Engineer: The target is a DUF402 domain-containing protein from bacteria. The binder is an antibody Fv, one heavy and one light variable domain, marked H: and L:. Numbers run sequentially along each chain as shown, not by an antibody numbering scheme.
Target sequence: MGVLRGTWACAGQLPEVVEVKRRPRGGCAQFACRLLERWPAGVALFYVVGEARSVADVHLEPGVATFAYYWRARWYNVYHWVTPEGRTLAYYVNVATPARLRQGTVEWTDLGADVLVRPEAGPEILDARELQALPTPLQAPARRSLEHVLRAWRRIVQEAEARTRRLYRQVTGGGHPGPQG
Starting binder: VH: DVQLQESGPSLVKPSQTLSLTCSVTGDSDDDDLWSWIRKFPGNRLEYMGYVALFGHTDYNPSLKSRISITRDTSKNQYYLDLNSVTTEDTATYYCANLSKFYWGQGTLVTVSA VL: DIVLTQSPATLSVTPGNSVSLSCRASQSILKTLHWYQQKSHESPRLLIKYASELASGIPSRFSGSGSGTDFTLSINSVETEDFGMYFCQQDNWDLLTFGGGTKLEIK

Co-folded model of the target and the binder:
């Protein structure tokens, strides 16, 4: 998706993978991504915003990178949005099923609740979907995950930030991220 | 340090359920995937699947209709149940955490009338 | 599924000589390939992780190389305790899979 140029040009040499985002009652969307890292418990994907859009008051302009983190055992995933200058815009935590890693795909189901964390602010729950509308087997896990994210958001964000700081060099050829926030 | 130990019967009759326990000692990680692997006569290894801390499972498709892997965090144990066994299920069964390269000692289970 | 094909199936060697064992993956697994030794009635013993990292406590006569689809385990100056089965294993994607094994035996 999109031509990788400028700050992110080194990402063009990373393996291609497909992110498969499912909805609980059917339907999916697929996104072309780059594989940053695969470790036993999870995976890091990379992609660049092509069209401007907003999530709450966070404005994602073309050229903003997403460092996306998925786990095989965790009921959430994390998007870390970074500008071309290396500045963190926000962290976006999706309440989600654990990821399935299959032959060049990363598949997960969006469970509707999302938590937005801006650099100098606490967590904000975004009213994206009602958890009680989920299929019964998903309701308790989704609630446990949201409760966990709200309790542990500092650790979740710190973990993501540390990993992004290391992986940033892979997509920039050794550039240093700019000031956070 | 993590230690893994399999326990359960060494002989199971065809059509019954093979049930094994893995006892885990030492520190664990919320990201751990607790697996079962088996080795057939003739040295073929087969990954059977895993269970995660909060009950998420992922099974080998060839076993999906017959396998259940569950856990009891209060006892630091996880379990294999394999339904409707045949003599072709005769194998040495290992519990394992392969992200950390830990293996149990293995237990031979023979399926025979 | 990702298929790992090990060759040769059996390798006979005189102690003191060097050998190489091959593992080929049906699709790229980057460097997420691990090598084990297994002797009769024992659990697999990790030798090499991530294609080339020597595991703790493993003698330096063992080494690994490769990435993508073609991987090699090398044993310099084979010793009598090295005879047994050798397996490769991947965990890059999907279901974890094992190779069929290479038997290393005395010539």
């Amino acid at each position: 998706m999109g031509v990788l140029r400028g700050t992110w040009a080194c990402a063009g040499q990373l393996p291609e993978v497909v992110e498969v985002k499912r909805r609980p009652r059917g339907g999916c969307a697929q996104f072309a991504c780059r594989l940053l890292e695969r470790w036993p418990a999870g995976v890091a994907l990379f992609y660049v915003v092509g069209e401007a859009r907003s999530v709450a008051d966070v404005h994602l302009e073309p050229g903003v990178a997403t460092f996306a983190y998925y786990w095989r055992a965790r009921w959430y995933n994390v998007y870390h949005w970074v500008t071309p200058e290396g500045r963190t815009l926000a962290y976006y935590v999706n309440v989600a099923t654990p990821a399935r890693l299959r032959q060049g795909t990363v598949e997960w189901t969006d469970l509707g609740a999302d938590v937005l964390v801006r650099p100098e602010a606490g967590p904000e729950i975004l009213d994206a979907r009602e958890l009680q509308a989920l299929p019964t087997p998903l309701q308790a896990p989704a609630r446990r995950s949201l409760e966990h994210v709200l309790r542990a958001w500092r650790r979740i964000v710190q973990e993501a930030e540390a990993r992004t700081r290391r992986l940033y060099r892979q997509v920039t050829g050794g550039g240093h991220p700019g000031p956070q926030g | 340090d993590v230690q893994l130990q399999e326990s359960g019967p060494s002989l199971v009759k065809p059509s019954q359920t093979l049930s094994l326990t893995c006892s885990v000692t030492g520190d664990s990680d919320d990201d751990d995937l607790w697996s079962w692997i088996r080795k057939f006569p003739g040295n073929r290894l087969e990954y059977m699947g895993y269970v995660a801390l909060f009950g998420h499972t992922d099974y080998n498709p060839s076993l999906k209709s017959r396998i259940s892997i569950t856990r009891d965090t209060s006892k630091n144990q996880y379990y294999l149940d394999l339904n409707s066994v045949t003599t072709e299920d005769t194998a040495t069964y290992y519990c394992a955490n392969l992200s950390k390269f830990y293996w149990g000692q293995g237990t031979l289970v023979t399926v025979s009338a | 599924d990702i298929v790992l094909t090990q060759s040769p199936a059996t390798l006979s060697v005189t102690p003191g000589n060097s050998v190489s064992l091959s593992c080929r993956a049906s699709q790229s697994i980057l460097k997420t390939l691990h090598w084990y030794q297994q002797k009769s009635h024992e659990s697999p013993r990790l030798l090499i992780k991530y294609a080339s990292e020597l595991a703790s406590g493993i003698p330096s006569r063992f080494s690994g190389s490769g990435s993508g689809t073609d991987f090699t385990l090398s044993i310099n100056s084979v010793e009598t305790e090295d005879f047994g089965m050798y397996f490769c294993q991947q965990d890059n994607w999907d279901l974890l899979t094992f190779g069929g094994g290479t038997k290393l035996e005395i010539k």
How does this starting design sit on the target?

Analyst: Its binding loops face a surface rich in arginine. In the first heavy-chain loop, H:Asp31 forms a salt bridge with target Arg74, and H:Leu33 lies against target Arg72. In the second, H:Asp58 pairs with target Arg102, while H:His56 touches target Pro98. H:Ser99, in the third, meets target Pro40. The third light-chain loop adds L:Trp93, set against target Val17, Leu101 and Gln103, and L:Asp94, bonded backbone to backbone with target Leu101. L:Asp91 and L:Asn92 each use their backbone to hydrogen-bond target Arg38. All of this is computed: the structures are models, and the effects on binding are predictions scored from them, not measurements.

Engineer: This design is the first template. Step one is H:Asp58 to Tyr, in the second heavy-chain loop. Would it disrupt binding to the target?

Analyst: Yes, binding is predicted to be badly disrupted. H:Asp58 holds target Arg102 through a salt bridge, whereas H:Tyr58 finds no steady partner. The likely reason is charge: tyrosine is neutral and cannot replace that bridge. The modelled pose also shifts, losing the contacts of H:Ser99 with target Pro40 and of L:Asn92 with target Arg38. H:Asp30 picks up target Arg74, Tyr76 and His148, but that doesn't make up for the loss. The template stays as it is.

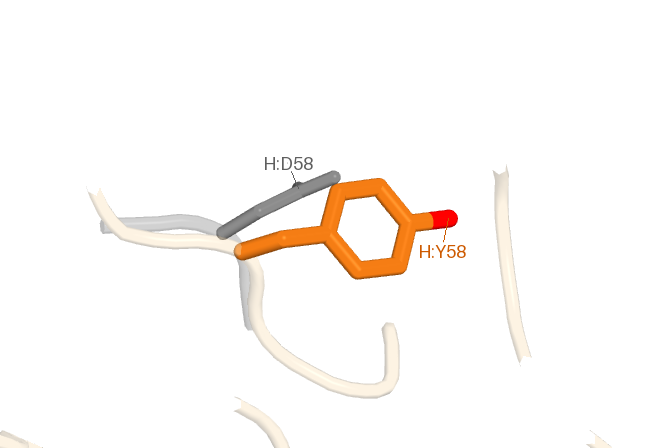
H:Asp58 to Tyr, old side chain gray and new one orange, with the old binder laid onto the new pose; no target residue (blue in these close-ups) is near enough to be drawn. These views use one predicted model apiece and draw its polar contacts as dashes; the text counts only contacts that most of the models share.

Engineer: Next is H:His56 to Phe, in the same loop, where the histidine touches target Pro98. Which direction does the affinity for the target move?

Analyst: Upward, by prediction, and by a plain margin. H:Phe56 keeps target Pro98 and also reaches target Trp75 and Arg100. Phenylalanine is larger and less polar than histidine, which probably suits this patch. Its neighbors gain too: H:Leu53 now contacts target Trp75 and bonds to it through its backbone, and H:Phe54 meets target Pro141. H:Phe56 is carried forward in the new template.

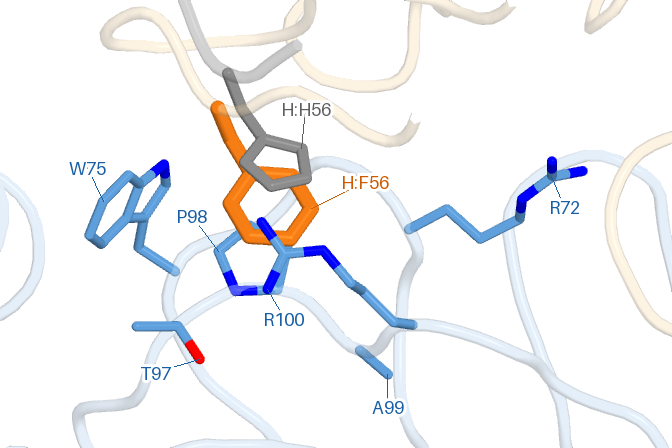
H:His56 to Phe, drawn with target Trp75, Pro98 and Arg100 among the surrounding residues.

Engineer: Now two changes together: H:Tyr50 to Glu and H:Phe54 to Arg. Tyr50 has only slight contact with target Arg72 and Ala99, while Phe54 lies against target Trp75, Pro141 and Arg144. Does the double variant weaken or strengthen the association of the binder with the target?

Analyst: It weakens it, and the predicted loss is large. The model doesn't settle on a reliable placement for either new side chain, so there are no new contacts to interpret. One plausible problem is that H:Arg54 brings a positive charge to a site beside target Arg144. The two changes aren't tested apart, so neither can be blamed alone. The template is unchanged.

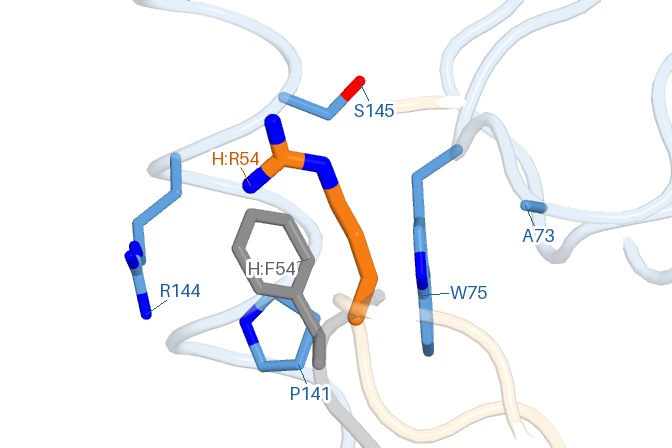
H:Phe54 to Arg, with the variant laid onto the earlier design's pose, beside target Trp75, Pro141 and Arg144.

Engineer: The next pair is H:Asp58 to Glu with L:Asp91 to Asn. In the template, H:Asp58 bridges target Arg100 and Arg102, and the backbone of L:Asp91 bonds to target Arg38. True or false: relative to the template, this pair would favor binding to the target?

Analyst: False; it is predicted to disfavor binding, by a plain margin. H:Glu58 still bridges target Arg102 but trades Arg100 for Arg72. L:Asn91 gives up the bond to target Arg38 and rests on target Pro40 instead. H:Leu53 also loses its packing against target Trp75. Glutamate keeps the negative charge, so charge alone probably doesn't settle what position 58 needs; its longer side chain may fit less well. The share owed to L:Asn91 is unknown. The template stands.

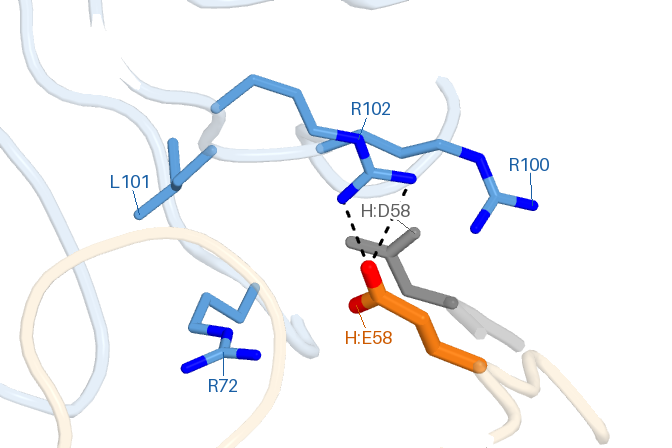
H:Asp58 to Glu, shown with target Arg72, Arg100 and Arg102.

Engineer: Then H:Ser99 to Ala, with L:Asn92 to Leu. Ser99 makes only light contact with target Pro40, and Asn92 bonds to target Arg38 through its backbone. Would this pair disrupt binding to the target?

Analyst: No, it is predicted to enhance binding, by a plain margin. H:Ala99 touches target Pro40 as lightly as serine does. L:Leu92 keeps the backbone bond and adds side-chain contact with target Arg38. Elsewhere, H:Phe101 reaches target Pro40 and L:Leu30 reaches target Pro15, though L:Trp93 lets go of target Leu35. Both changes replace a polar side chain with a nonpolar one, which may suit these spots, but the gain can't be divided between them. Both join H:Phe56 in the new template.

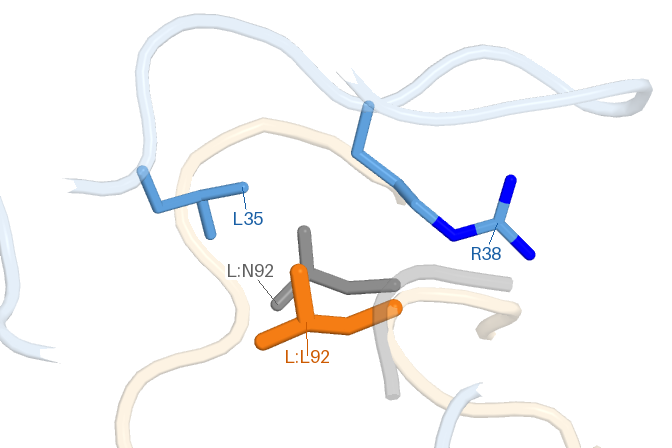
L:Asn92 to Leu, drawn with target Leu35 and Arg38.

Engineer: Next, H:Asp30 to Ile, in the first heavy-chain loop. The aspartate has only slight contact with target Ala73, Arg74 and His148. Which direction does the affinity for the target move?

Analyst: Nowhere; it is predicted to stay put. H:Ile30 lies more firmly against target Arg74 and His148, yet that brings no predicted benefit. Losing a negative charge near an arginine may offset the added contact. The template keeps H:Asp30.

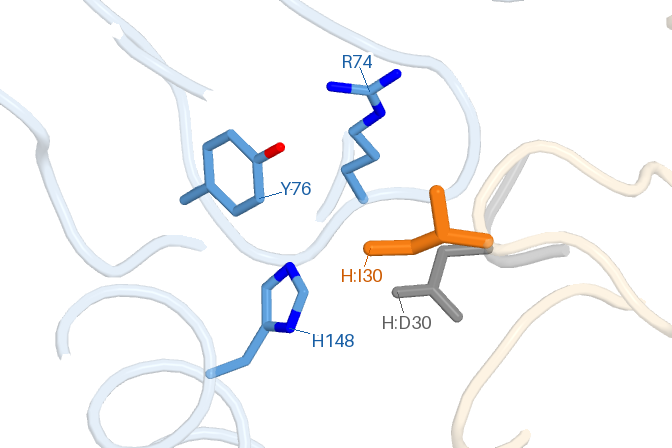
H:Asp30 to Ile, beside target Arg74, Tyr76 and His148.

Engineer: Now H:Leu33 to Ile and H:Phe54 to Met. Leu33 covers target Arg72; Phe54 covers target Trp75, Pro141 and Arg144. Does the variant weaken or strengthen the association of the binder with the target?

Analyst: It does neither, by prediction. H:Ile33 still covers target Arg72, and H:Met54 still meets the same three residues as phenylalanine. Both replacements are bulky and nonpolar, which probably explains why so little moves. The template is unchanged.

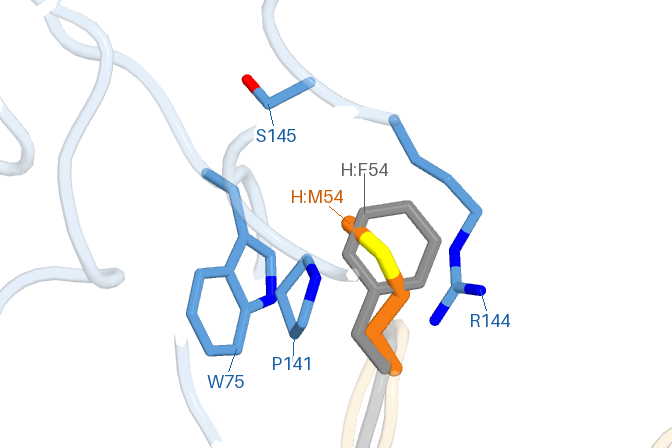
H:Phe54 to Met, with target Trp75, Pro141 and Arg144.

Engineer: The next pair is H:Leu53 to Met with L:Asp94 to Pro. Leu53 contacts target Trp75 with both side chain and backbone. Asp94 bridges target Arg72 and Arg102 and hydrogen-bonds target Leu101. True or false: relative to the template, this pair would favor binding?

Analyst: False; it is predicted to disfavor binding, and heavily. Neither new residue gets a trustworthy placement in the model. Proline carries no charge, so it cannot rebuild the salt bridges of L:Asp94, and that is a likely contributor. Still, the changes come together, and the part played by H:Met53 is open. The template stays.

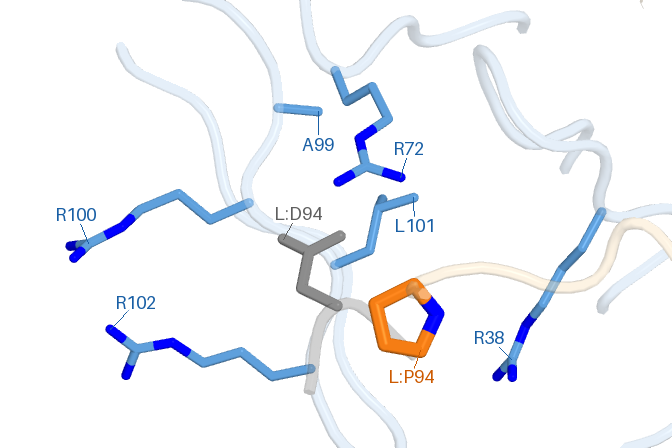
L:Asp94 to Pro, shown with target Arg72, Leu101 and Arg102.

Engineer: Next, H:Phe101 to Leu and L:Trp93 to Leu. Phe101 rests on target Pro40, and Trp93 spans target Val17 and the stretch from Leu101 to Gly104. Would these changes disrupt binding to the target?

Analyst: No, binding is predicted to be undisturbed. H:Leu101 still rests on target Pro40. L:Leu93 touches fewer residues with its side chain, keeping target Val17, Leu101 and Gly104, but gains backbone-to-backbone bonds with target Arg102, Gln103 and Gly104. Those bonds may offset losses nearby, including the bridge from L:Asp94 to target Arg72 and the bond from L:Gln27 to target Gln103. The template keeps both aromatics.

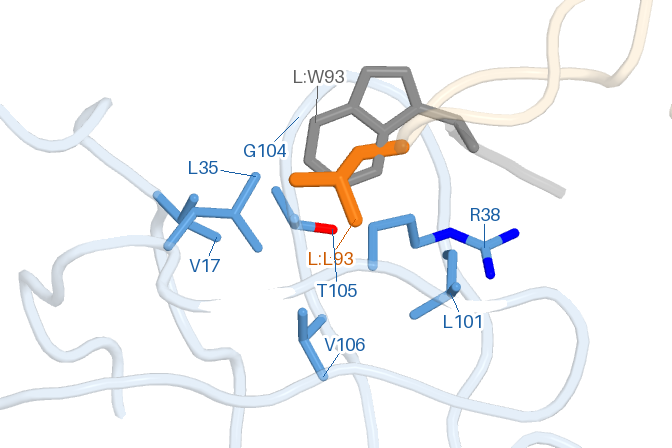
L:Trp93 to Leu, among target residues including Val17, Leu101 and Gly104.

Engineer: Then H:Leu53 to Val, with L:Leu30 to Thr. Leu53 meets target Trp75, and Leu30, in the first light-chain loop, meets target Pro15. Which direction does the affinity for the target move?

Analyst: Nowhere, according to the prediction. H:Val53 keeps the backbone bond to target Trp75 but loses the side-chain packing, and L:Thr30 has only faint contact with target Pro15. Both new side chains are smaller, so less contact is unsurprising; evidently it costs little in the model. The template is unchanged.

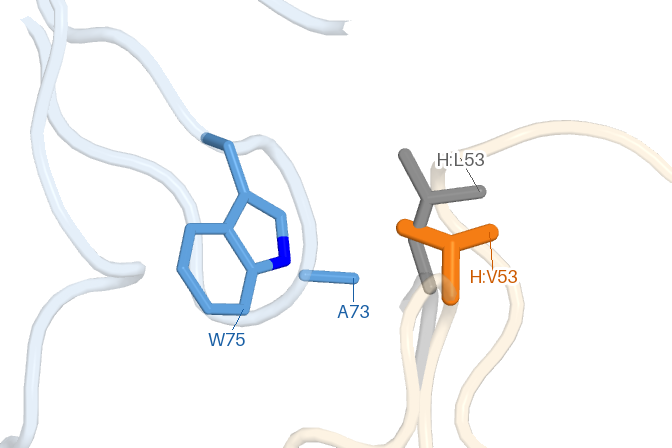
H:Leu53 to Val, beside target Ala73 and Trp75.

Engineer: Now H:Asp30 to Leu and H:Tyr50 to Pro. Asp30 is in slight contact with target Ala73, Arg74 and His148, and the side chain of Tyr50 hydrogen-bonds the backbone of target Arg72. Does the variant weaken or strengthen the association of the binder with the target?

Analyst: It weakens it, by a plain predicted margin. H:Leu30 has no steady contact, and H:Pro50 only grazes target Arg72. Proline's side chain has no hydroxyl, so it cannot replace tyrosine's hydrogen bond, a probable part of the loss. H:Asp31 also leaves target Ala41 and H:Leu53 leaves target Trp75, outweighing small gains at H:Leu33 and H:Ala99. The two changes remain unseparated, and the template stands.

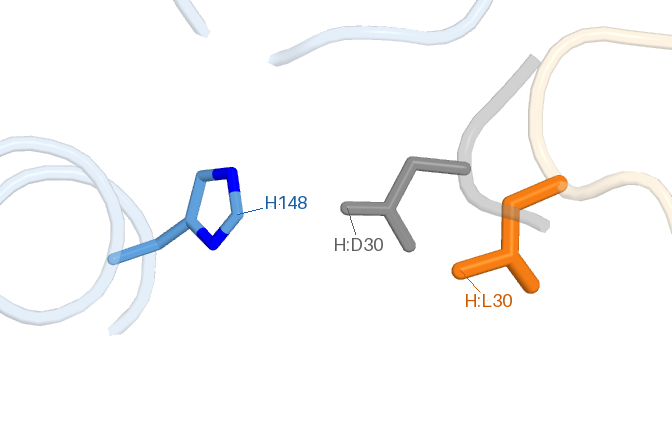
H:Asp30 to Leu, drawn with target His148.

Engineer: Next, H:Leu33 to Val and L:Leu92 to Met. Leu33 covers target Arg72, and Leu92 meets target Arg38 through both backbone and side chain. True or false: relative to the template, this pair would favor binding to the target?

Analyst: False; binding is predicted to be unaffected. H:Val33 still covers target Arg72. L:Met92 keeps the backbone bond to target Arg38 but loses the side-chain packing, while H:Ala99 settles against target Pro40. Both positions stay nonpolar, which may be why the change is tolerated. The template is unchanged.

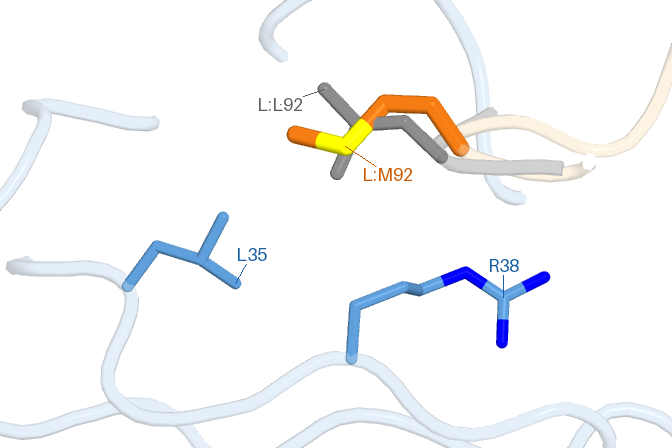
L:Leu92 to Met, with target Leu35 and Arg38.

Engineer: Then H:Leu33 to Gln and H:Leu98 to Trp. Leu98, in the third heavy-chain loop, is only marginally in touch with target Pro40. Would this pair disrupt binding to the target?

Analyst: No, binding again looks undisturbed in the prediction. H:Gln33 still lies on target Arg72 and adds hydrogen bonds to it and to the backbone of target Pro40. H:Trp98 gains nothing notable despite its size. The contacts alone don't explain why the extra bonds bring no predicted gain. The template stays.

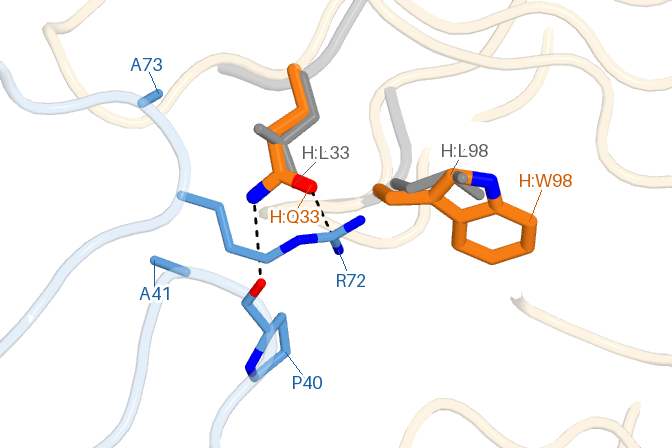
H:Leu33 to Gln and H:Leu98 to Trp, near target Pro40 and Arg72.

Engineer: Next, H:Leu53 to Asn with L:Leu30 to Asn, at the sites facing target Trp75 and Pro15. Which direction does the affinity for the target move?

Analyst: Nowhere; the model has it staying put. H:Asn53 retains the backbone bond to target Trp75 without the packing, and L:Asn30 has only faint contact with target Pro15 and Leu35. The backbone bond doesn't depend on a nonpolar side chain, which may help explain the tolerance. The template keeps both leucines.

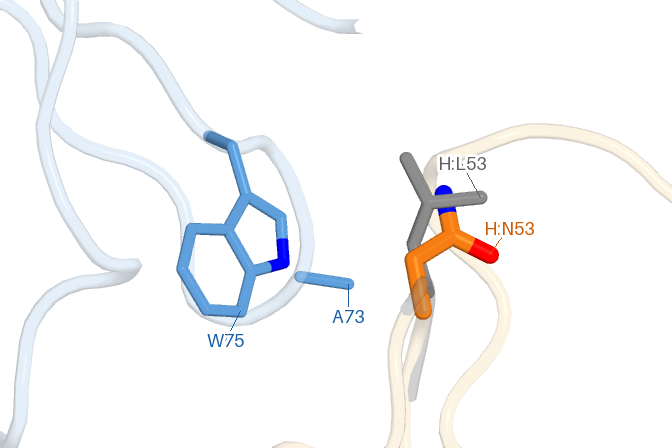
H:Leu53 to Asn, beside target Ala73 and Trp75.

Engineer: Which design stands as the overall best?

Analyst: The template from the fifth step, carrying H:His56 to Phe, H:Ser99 to Ala and L:Asn92 to Leu. It is predicted to bind far better than the starting design, and its modelled interface is confident.
Best design: VH: DVQLQESGPSLVKPSQTLSLTCSVTGDSDDDDLWSWIRKFPGNRLEYMGYVALFGFTDYNPSLKSRISITRDTSKNQYYLDLNSVTTEDTATYYCANLAKFYWGQGTLVTVSA VL: DIVLTQSPATLSVTPGNSVSLSCRASQSILKTLHWYQQKSHESPRLLIKYASELASGIPSRFSGSGSGTDFTLSINSVETEDFGMYFCQQDLWDLLTFGGGTKLEIK

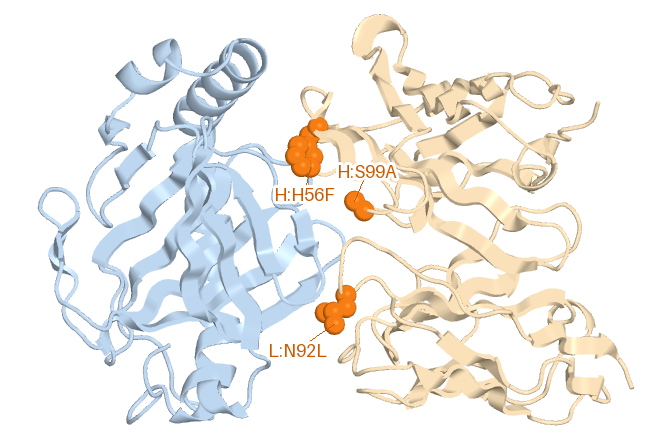
The whole final complex, target pale blue and binder pale orange, with the side chains that differ from the start as orange spheres.

Engineer: So what does this target want from a binder?

Analyst: The predictions favor acids facing its arginines, with nonpolar side chains between them. At H:58, aspartate is favored: tyrosine alone does badly, and glutamate appears in a weaker pair. L:Asp94 looks important, though its proline test is a paired one. H:Asp31 bridges target Arg74 but is never changed, so its value is only inferred.

At H:56, a large aromatic is the clearest single gain. H:54 accepts phenylalanine or methionine against target Trp75 and Pro141; arginine there belongs to a failing pair. Tyrosine is the safer choice at H:50, since glutamate and proline both occur in losing pairs. L:92 suits leucine, with methionine tolerated.

Other positions look forgiving. H:33 takes isoleucine, valine or glutamine, and L:30 takes threonine or asparagine. H:53 takes valine or asparagine, though its methionine version sits in a failing pair. Leucine also passes at H:101 and L:93. What the predictions advise against is removing the acid at H:58, and, with less certainty, putting a positive charge at H:54 or proline at H:50 or L:94. More contact doesn't guarantee a predicted gain, as H:Ile30 and H:Gln33 show.